The target is an Actinomycetota protein containing an Activator of Hsp90 ATPase homologue 1/2-like C-terminal domain. Its site combines an acidic stretch of loop and helix with a neighboring helical face bearing aromatic and basic side chains. The binder is a nanobody, numbered sequentially rather than by an antibody scheme. All structures and binding outcomes are computed, not measured in the lab.

Target sequence: MDVTQPIRAKVTVPTDPERAFELFTNKMGTWWPVESYSRAVSEFEHEDVEVAELVFQARMGGSILERMTDGRVLPWAEVIAWQPPQRVVLSWRPHSLPEPPTELEVTFAARAGATSVELEHRGWERLSDEFRANLHEIYARGWPFTLRCFAEAGRDVASS

Starting nanobody: EVQLQESGGGLVQAGGSLRLSCAASGRTSRIGVMGWFRQAPGKEREFVAEIYRRNGSTYYADSVKGRFTISRDNAKNTVYLQMNSLKPEDTAVYYCAAYNFGAVLYIYWGQGTQVTVSS

Modelled complex:
């Protein structure tokens, strides 16, 4: 796989775009798999800390923040485009590595009683050779899993 | 600290089957993903399969889809790789891995088990 190419993933959820967008943003903390994808379980795995809360500040210029059980609050991303309910773009850097941020775009398109949610993670060419291949490989497998968690939550909302 | 112990490797004829096991011990409650990688002589280590603790989701490399199955026994903290319809191209050292997504420094590796598929 070319480690400079964008990573793309998609799911369909049986909700309207407004609900899907809200679930992805404001309600991210209800479905995001923090036990597999968080700074607590990776960067700080050697410490006795866990994710206490995941907050998406759903506005232009807002942050995605991980609050840990010891009180630390660590950023993952900032909103750099905000077009609810169709589109959000994030400057993505959920780590302390000396690397520039990458870019995560998520779009929400209405489809016959459902919403197609597409994710594009790009900007891999900005990273140094030291980190590019490993991070690209991790996210190439991780985004399909993460979107599946999102889709499961979307199905649960639709059926309740 | 997580320790991983593989077993089940060996020599098998093409078309045959093997089942690899990997038992995890130590701080396993913090591990969200376990999987298998392999390295053939003269090649780089490559992804084979993984399974997520959260919901049992699985992913496979294209080269093994339909032939290999990863599964997990939560009570034993053990993952298995059922390898069916084995080909000579599957010959490699198979490594168990335990990880979360993030920096590479936090991937725990087993010592590896040799799988050899004769033609």
């Amino acid at each position: 796989m070319d480690v400079t190419q964008p990573i793309r993933a998609k799911v369909t959820v049986p909700t309207d775009p407004e609900r899907a967008f809200e679930l992805f943003t404001n309600k991210m903390g209800t479905w995001w798999p923090v036990e597999s994808y968080s700074r607590a379980v990776s960067e700080f795995e050697h410490e006795d800390v866990e994710v206490a809360e995941l907050v998406f500040q759903a506005r232009m210029g807002g942050s995605i923040l991980e609050r840990m059980t010891d009180g630390r609050v660590l950023p993952w991303a900032e909103v750099i485009a905000w077009q609810p309910p169709q589109r959000v773009v994030l400057s993505w850097r959920p780590h302390s590595l000396p690397e520039p941020p990458t870019e995560l775009e998520v779009t929400f398109a209405a489809r016959a009683g459902a919403t197609s949610v597409e994710l594009e993670h790009r900007g891999w060419e900005r990273l140094s050779d030291e980190f590019r291949a490993n991070l690209h490989e991790i996210y190439a497998r991780g985004w399909p899993f993460t979107l599946r968690c999102f889709a499961e939550a979307g199905r649960d909302v639709a059926s309740s | 600290e997580v320790q991983l112990q593989e077993s089940g490797g060996g020599l098998v004829q093409a078309g045959g089957s093997l089942r690899l096991s990997c038992a995890a011990s130590g701080r396993t409650s913090r591990i969200g993903v376990m999987g298998w990688f392999r390295q053939a002589p003269g090649k780089e280590r490559e992804f084979v399969a993984e399974i997520y603790r959260r919901n049992g989701s699985t992913y496979y490399a294209d080269s093994v889809k339909g032939r290999f199955t990863i599964s997990r026994d939560n009570a034993k903290n053990t993952v298995y790789l059922q390898m069916n319809s084995l080909k000579p191209e599957d010959t490699a050292v198979y490594y168990c891995a335990a990880y979360n997504f993030g920096a590479v420094l936090y991937i725990y590796w087993g010592q590896g088990t040799q799988v050899t598929v004769s033609s």

Each design is compared with the parent sequence, meaning the best so far. Mutations are always in the binder.

A quick pass on Phe101 to Gly with Gly102 to Leu, both in CDR3, predicts much stronger binding. Position 101 gives up packing on target Tyr37 and Ile138 but keeps its backbone hydrogen bond to target Ser36. Where Gly102 only grazed the surface, leucine nestles against target Tyr37, Ser38, Trp76 and Pro94, and its backbone bonds to target Tyr139. Binder Tyr52 also engages target Tyr37. Moving the hydrophobic bulk along by one residue appears to suit this largely aromatic pocket, and the pair enters the parent sequence.

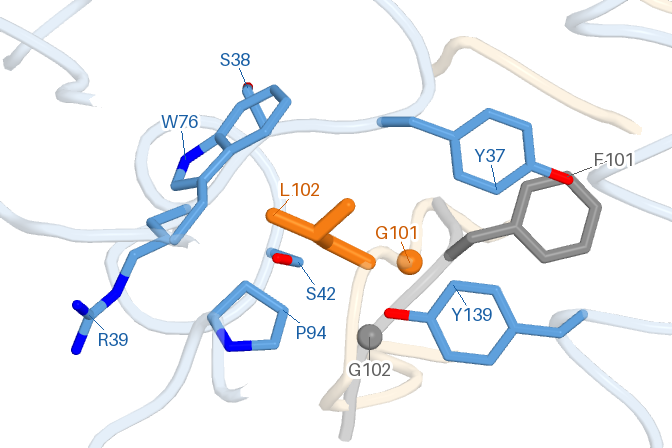
Gly102 to Leu and Phe101 to Gly near target Tyr37, Trp76 and Pro94, with old side chains gray, new ones orange and target residues blue. Here and below, any dashes link polar atoms that lie close in one sampled model; the text goes by what most predictions agree on, which may be fewer bonds.

As a result of Ile31 to Arg in CDR1 and Ala103 to Gly in CDR3, much of the predicted affinity is lost. Ile31 has no consistent contact in the parent, while Ala103 rests on target Pro94 and His95. The variant cannot be placed reliably, so the cause is unclear, and neither mutation is kept.

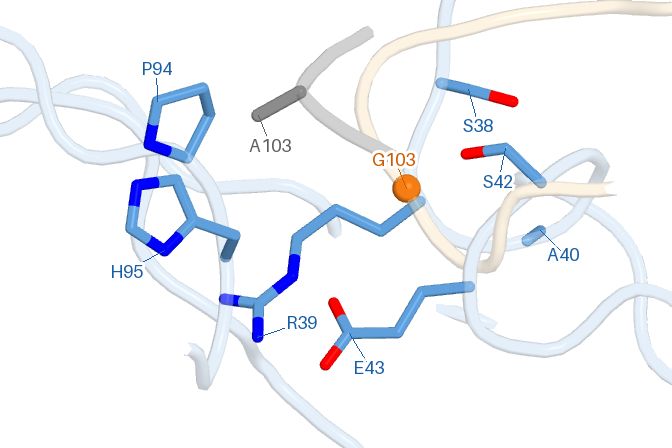
Ala103 to Gly, laid onto the earlier design's pose, with target Ser38, Pro94 and His95.

Checked in silico, Arg54 to Asn, Gly101 to Ile, Leu102 to Phe and Tyr106 to Lys look like a major downgrade. In CDR2, Arg54 bonds to the backbone of target Trp31 and Trp32 and forms a salt bridge with target Glu35; short, neutral asparagine does neither. Ile101 packs on target Tyr37 and Ile138 but loses the backbone bond to Ser36. Phe102 reaches more of the pocket without the bond to target Tyr139, and position 106 stays peripheral. Added packing apparently fails to repay the lost polar contacts.

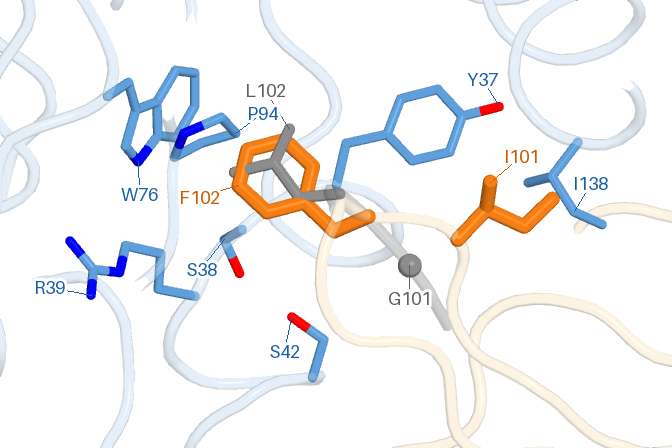
Leu102 to Phe and Gly101 to Ile with target Tyr37, Trp76, Pro94 and Ile138.

If Gly32 to Ala, Arg54 to Asn, Ser57 to Tyr and Asn100 to Thr are made, binding is likely to be far poorer. Ala32 settles against target Ser36, and Thr100 bonds to the backbone of target Val41. Tyr57 lies on target Phe145 and Arg148 but drops serine's hydrogen bond to the latter. Asn54 bonds to target Ser36 in place of arginine's salt bridge and backbone bonds, a plausible cost, though not an isolated one.

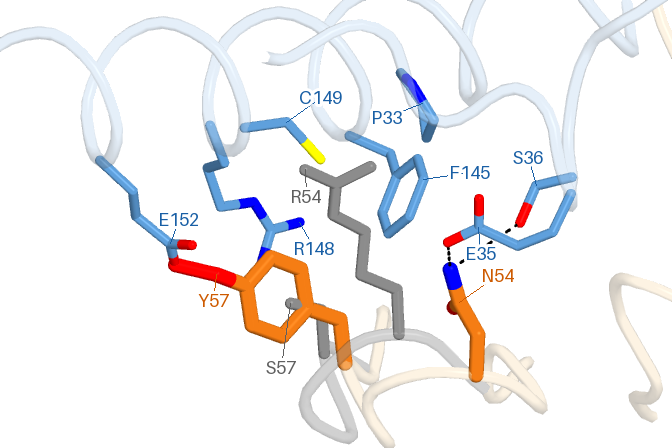
Arg54 to Asn and Ser57 to Tyr with target Glu35, Ser36, Phe145 and Arg148.

The takeaway for Arg54 to Gln with Asn100 to Thr is that modelled binding deteriorates sharply. Thr100 keeps the packing on target Val41 and adds a backbone bond. Gln54 touches target Pro33 and Glu35 but makes none of arginine's polar contacts, and binder Asn55 and Ser57 lose their bonds to target Glu152 and Arg148. Position 54 seems to need arginine's reach and charge.

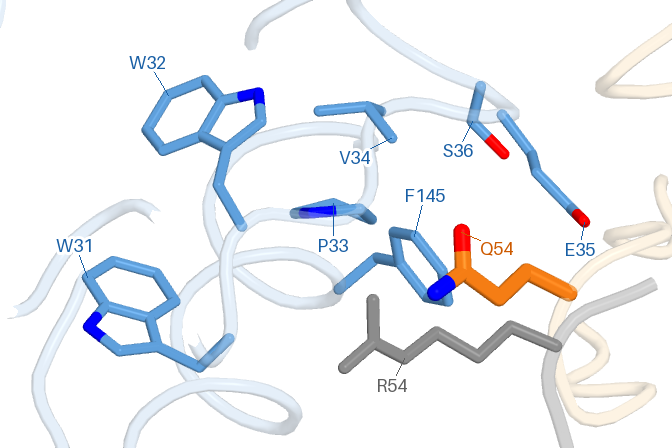
Arg54 to Gln with target Trp31, Trp32, Pro33 and Glu35.

In our computational screen, Arg30 to Lys with Leu102 to Val is predicted to weaken binding greatly. Lys30 preserves arginine's bonds to the backbone of target Ala40, Glu47 and Val49, and adds contacts nearby. Val102 still bonds to target Tyr139 but no longer packs on Ser38 or Trp76. An underfilled pocket is the likelier explanation, since valine is a carbon shorter than leucine.

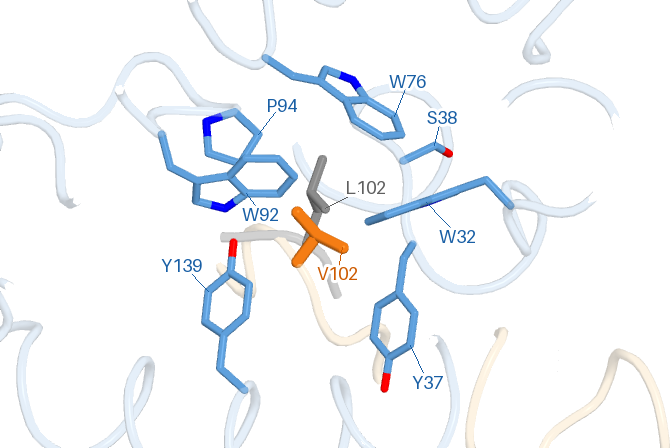
Leu102 to Val with target Tyr37, Trp76, Pro94 and Tyr139.

A quick pass on Tyr52 to Asn with Tyr108 to Arg predicts much weaker binding. In the parent, Tyr52 bonds to target Tyr37 and packs between it and Phe145, while Tyr108 bonds to target Glu45. No dependable complex emerges for the variant. Asparagine is probably too small to replace a ring between two aromatics, although Arg108 may also contribute.

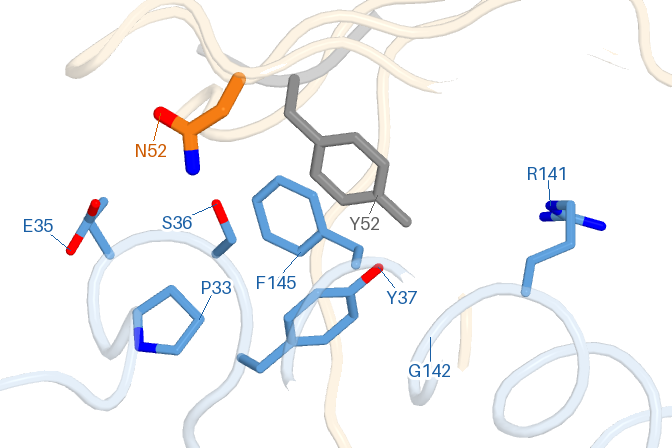
Tyr52 to Asn with target Tyr37, Arg141 and Phe145.

As a result of Tyr59 to Asn and Ala103 to Gly, predicted affinity is gained. In CDR2, Asn59 packs on target Arg141, which the tyrosine only brushes. Gly103 gives up alanine's packing on target Pro94 and His95, perhaps letting the loop settle more freely, but these small contact changes do not fully explain the gain. Both mutations join the parent sequence. Gly103 fared poorly alongside Arg31, so its company evidently matters.

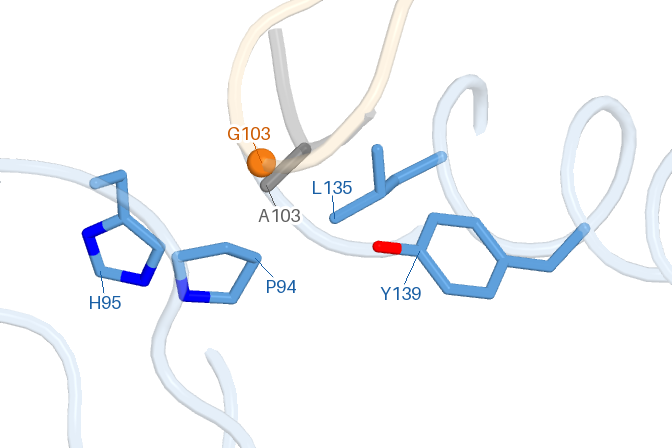
Ala103 to Gly with target Pro94, His95, Leu135 and Tyr139.

Checked in silico, Gly32 to Leu with Leu102 to Arg looks like a severe downgrade. The backbone of Gly32 bonds to target Ser36, where a bulky side chain may not fit, and arginine would bring a charge into the hydrophobic pocket that Leu102 fills. Both explanations are inferences, as the variant's placement is uncertain.

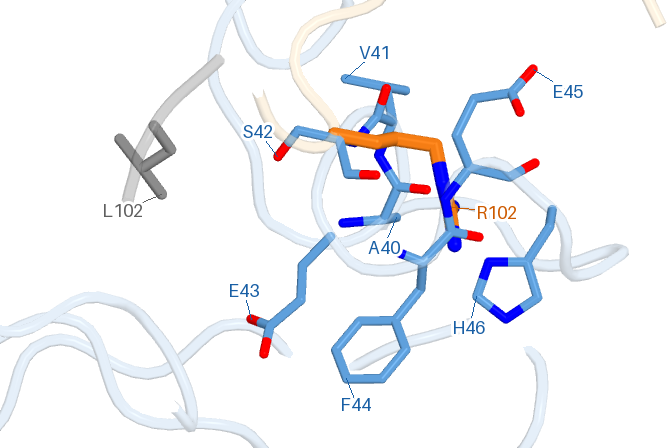
Leu102 to Arg, laid onto the earlier design's pose, with target Val41, Ser42 and Glu43.

If Ser57 to Glu and Tyr108 to Leu are made, binding is likely to be comparable. Glu57 keeps the packing on target Phe145 and adds a salt bridge to target Arg148. Leu108 loses tyrosine's hydrogen bond and packing with target Glu45. A gain and a loss may cancel, or both may matter little. The parent sequence stays as it is.

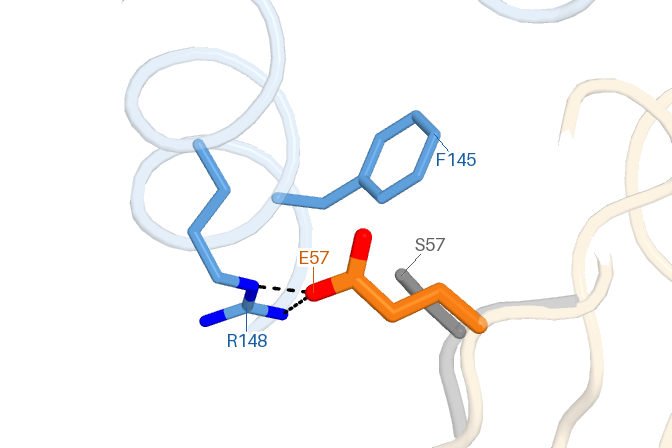
Ser57 to Glu with target Phe145 and Arg148.

The takeaway for Arg27 to Leu, Asn59 to Met, Asn100 to Gln and Gly101 to Pro is that modelled binding deteriorates badly, with no trustworthy pose. Leucine cannot reproduce Arg27's bonds to the backbone of target Glu45 and Glu47. Proline stiffens the loop and lacks an amide hydrogen, which could disrupt the pairing with target Ser36. The other two mutations alter residues resting on target Arg141 and Val41, so the cause cannot be narrowed down.

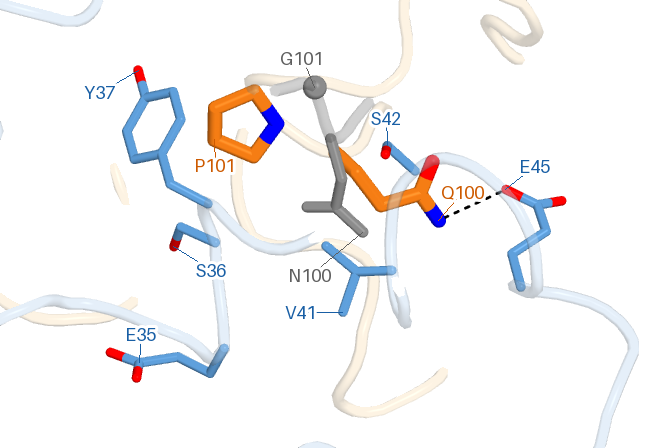
Asn100 to Gln and Gly101 to Pro with target Ser36, Tyr37 and Val41.

In our computational screen, Ser57 to Asn with Gly101 to Asp is predicted to weaken binding substantially. The parent's Ser57 lies on target Phe145, and Gly101 pairs with the backbone of target Ser36. The variant has no reliable docking position. Aspartate may be costly because it adds bulk and negative charge at a close approach to an already acidic region.

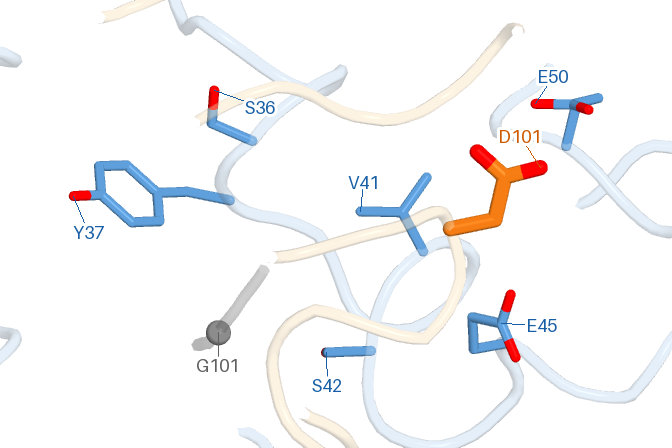
Gly101 to Asp, laid onto the earlier design's pose, with target Ser36, Tyr37 and Glu45.

A quick pass on Asn59 to Tyr, Leu102 to Tyr, Leu105 to Asp and Tyr106 to His predicts far weaker binding. Tyr59 eases away from target Arg141. Tyr102 stays in the pocket but loses the packing on target Trp76 and the backbone bond to Tyr139. Asp105 abandons target Ile138, a nonpolar surface ill suited to a carboxylate, and His106 only skims target Ser42 and Glu45. Binder Tyr99 and Val104 shed contacts too, suggesting a general loosening of CDR3.

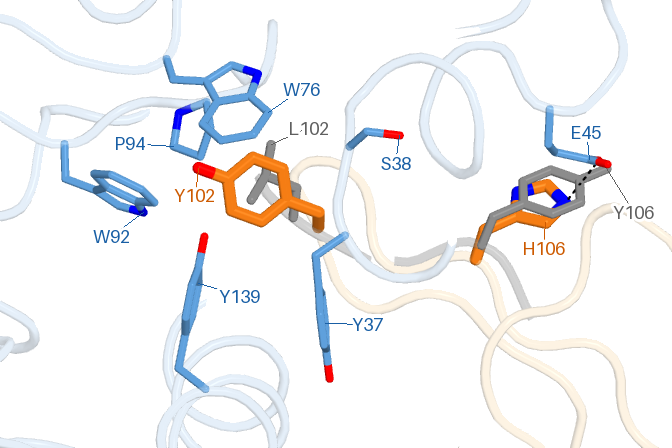
Leu102 to Tyr and Tyr106 to His with target Tyr37, Glu45, Trp76 and Tyr139.

As a result of Arg30 to Lys, Asn55 to Ile, Gly103 to Gln and Val104 to His, a large share of predicted affinity is lost. In the parent, Arg30 bonds to the target backbone and pairs with target Glu50, Asn55 and Gly103 make only light contact, and Val104 packs on target Glu43 and Leu97. Larger residues at 103 and 104 might crowd the loop tip, but the modelled complex is too uncertain to tell.

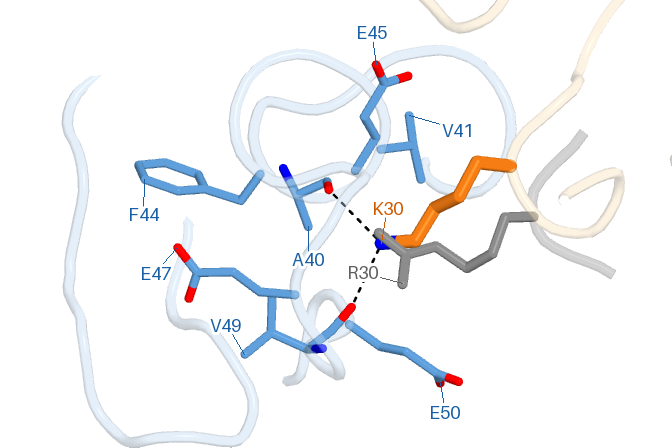
Arg30 to Lys with target Ala40, Glu47, Val49 and Glu50.

Checked in silico, Ile31 to Arg, Gly56 to Asn, Leu105 to Ala and Tyr106 to Asn look like an upgrade. Arg31, at a previously idle position, bonds to the backbone of target Ala40 and packs on Val41, while binder Arg30 releases its backbone bonds. Ala105 trades target Ile138 for Asn134 and Leu135. Asn106 hydrogen bonds to target Glu45 and the Ser42 backbone where tyrosine only packed, a good match for this polar edge. Position 56 remains out of contact. All four enter the parent sequence without individual credit, and Arg31 and Gly103 now coexist despite their earlier showing together.

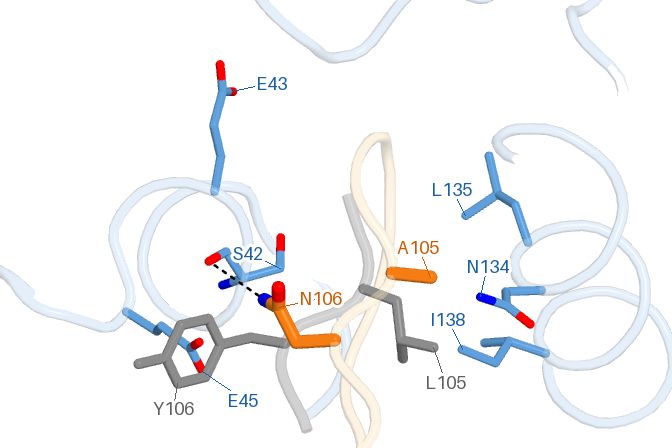
Tyr106 to Asn and Leu105 to Ala with target Ser42, Glu45, Asn134 and Leu135.

If Gly32 to Ser, Arg54 to His, Gly101 to Leu and Gly103 to Phe are made, binding is likely to be much poorer. Ser32 contacts target Ser36 but loses the backbone pairing with target Glu35. His54 retains only the packing on target Phe145. Leu101 gains packing around target Ile138, and Phe103 reaches target Tyr37, Trp76 and Pro94, the pocket Leu102 uses in the parent. Extra hydrophobic contact again seems a poor exchange for arginine's bonds and may displace the loop.

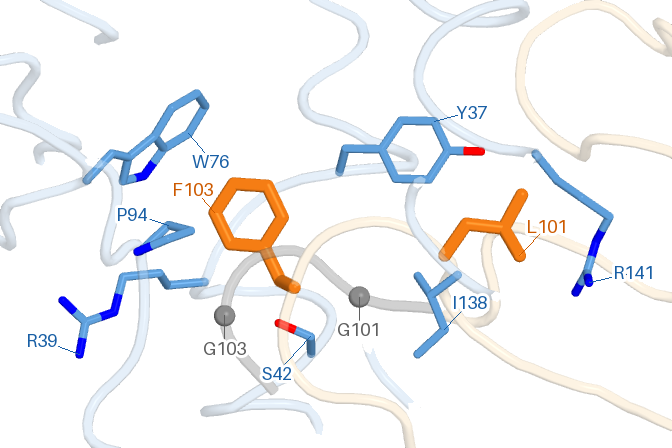
Gly103 to Phe and Gly101 to Leu with target Tyr37, Trp76, Pro94 and Ile138.

The takeaway for Asn59 to Gln with Ile107 to Asp is that modelled binding deteriorates steeply. Gln59 turns a light touch on target Arg141 into packing and a backbone bond. Asp107 largely loses isoleucine's packing on target Asn134 and Ile138, and binder Arg31 swings from target Ala40 and Val41 to Glu45. Placing a charge against the nonpolar Ile138 patch is the more likely cause, and the parent stands.

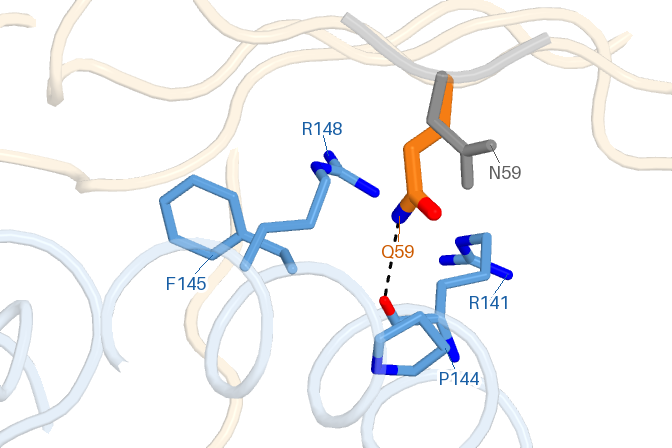
Asn59 to Gln with target Arg141, Pro144 and Phe145.

The best design carries Arg31, Asn56, Asn59, Gly101, Leu102, Gly103, Ala105 and Asn106. It has a confidently modelled interface and is predicted to bind far better than the starting nanobody.

Final nanobody: EVQLQESGGGLVQAGGSLRLSCAASGRTSRRGVMGWFRQAPGKEREFVAEIYRRNNSTNYADSVKGRFTISRDNAKNTVYLQMNSLKPEDTAVYYCAAYNGLGVANIYWGQGTQVTVSS

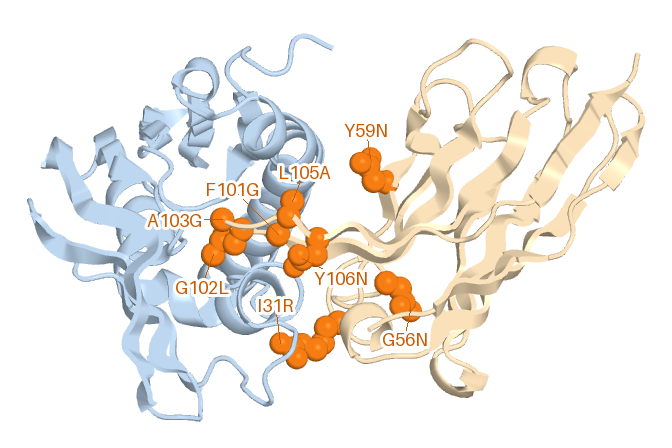
The whole final complex, with the target pale blue, the binder pale orange and side chains that differ from the start as orange spheres.

Since every mutation is tested in company, single-position preferences are inferences. The predictions favor leucine at binder position 102, in the pocket formed by target Tyr37, Trp76 and Pro94, flanked by glycines at 101 and 103. In CDR2 they favor Arg54 reaching target Glu35 and the Trp31 and Trp32 backbone, and the Tyr52 ring between target Tyr37 and Phe145. The target's acidic edge, from Ala40 to Glu45, suits hydrogen bond donors such as binder Arg31, Asn100 and Asn106, while target Ile138 suits a hydrophobic partner such as Ile107. The predictions argue against replacing Arg54, resizing or charging Leu102, adding side chains at Gly32 or Gly101, and putting aspartate at 105 or 107.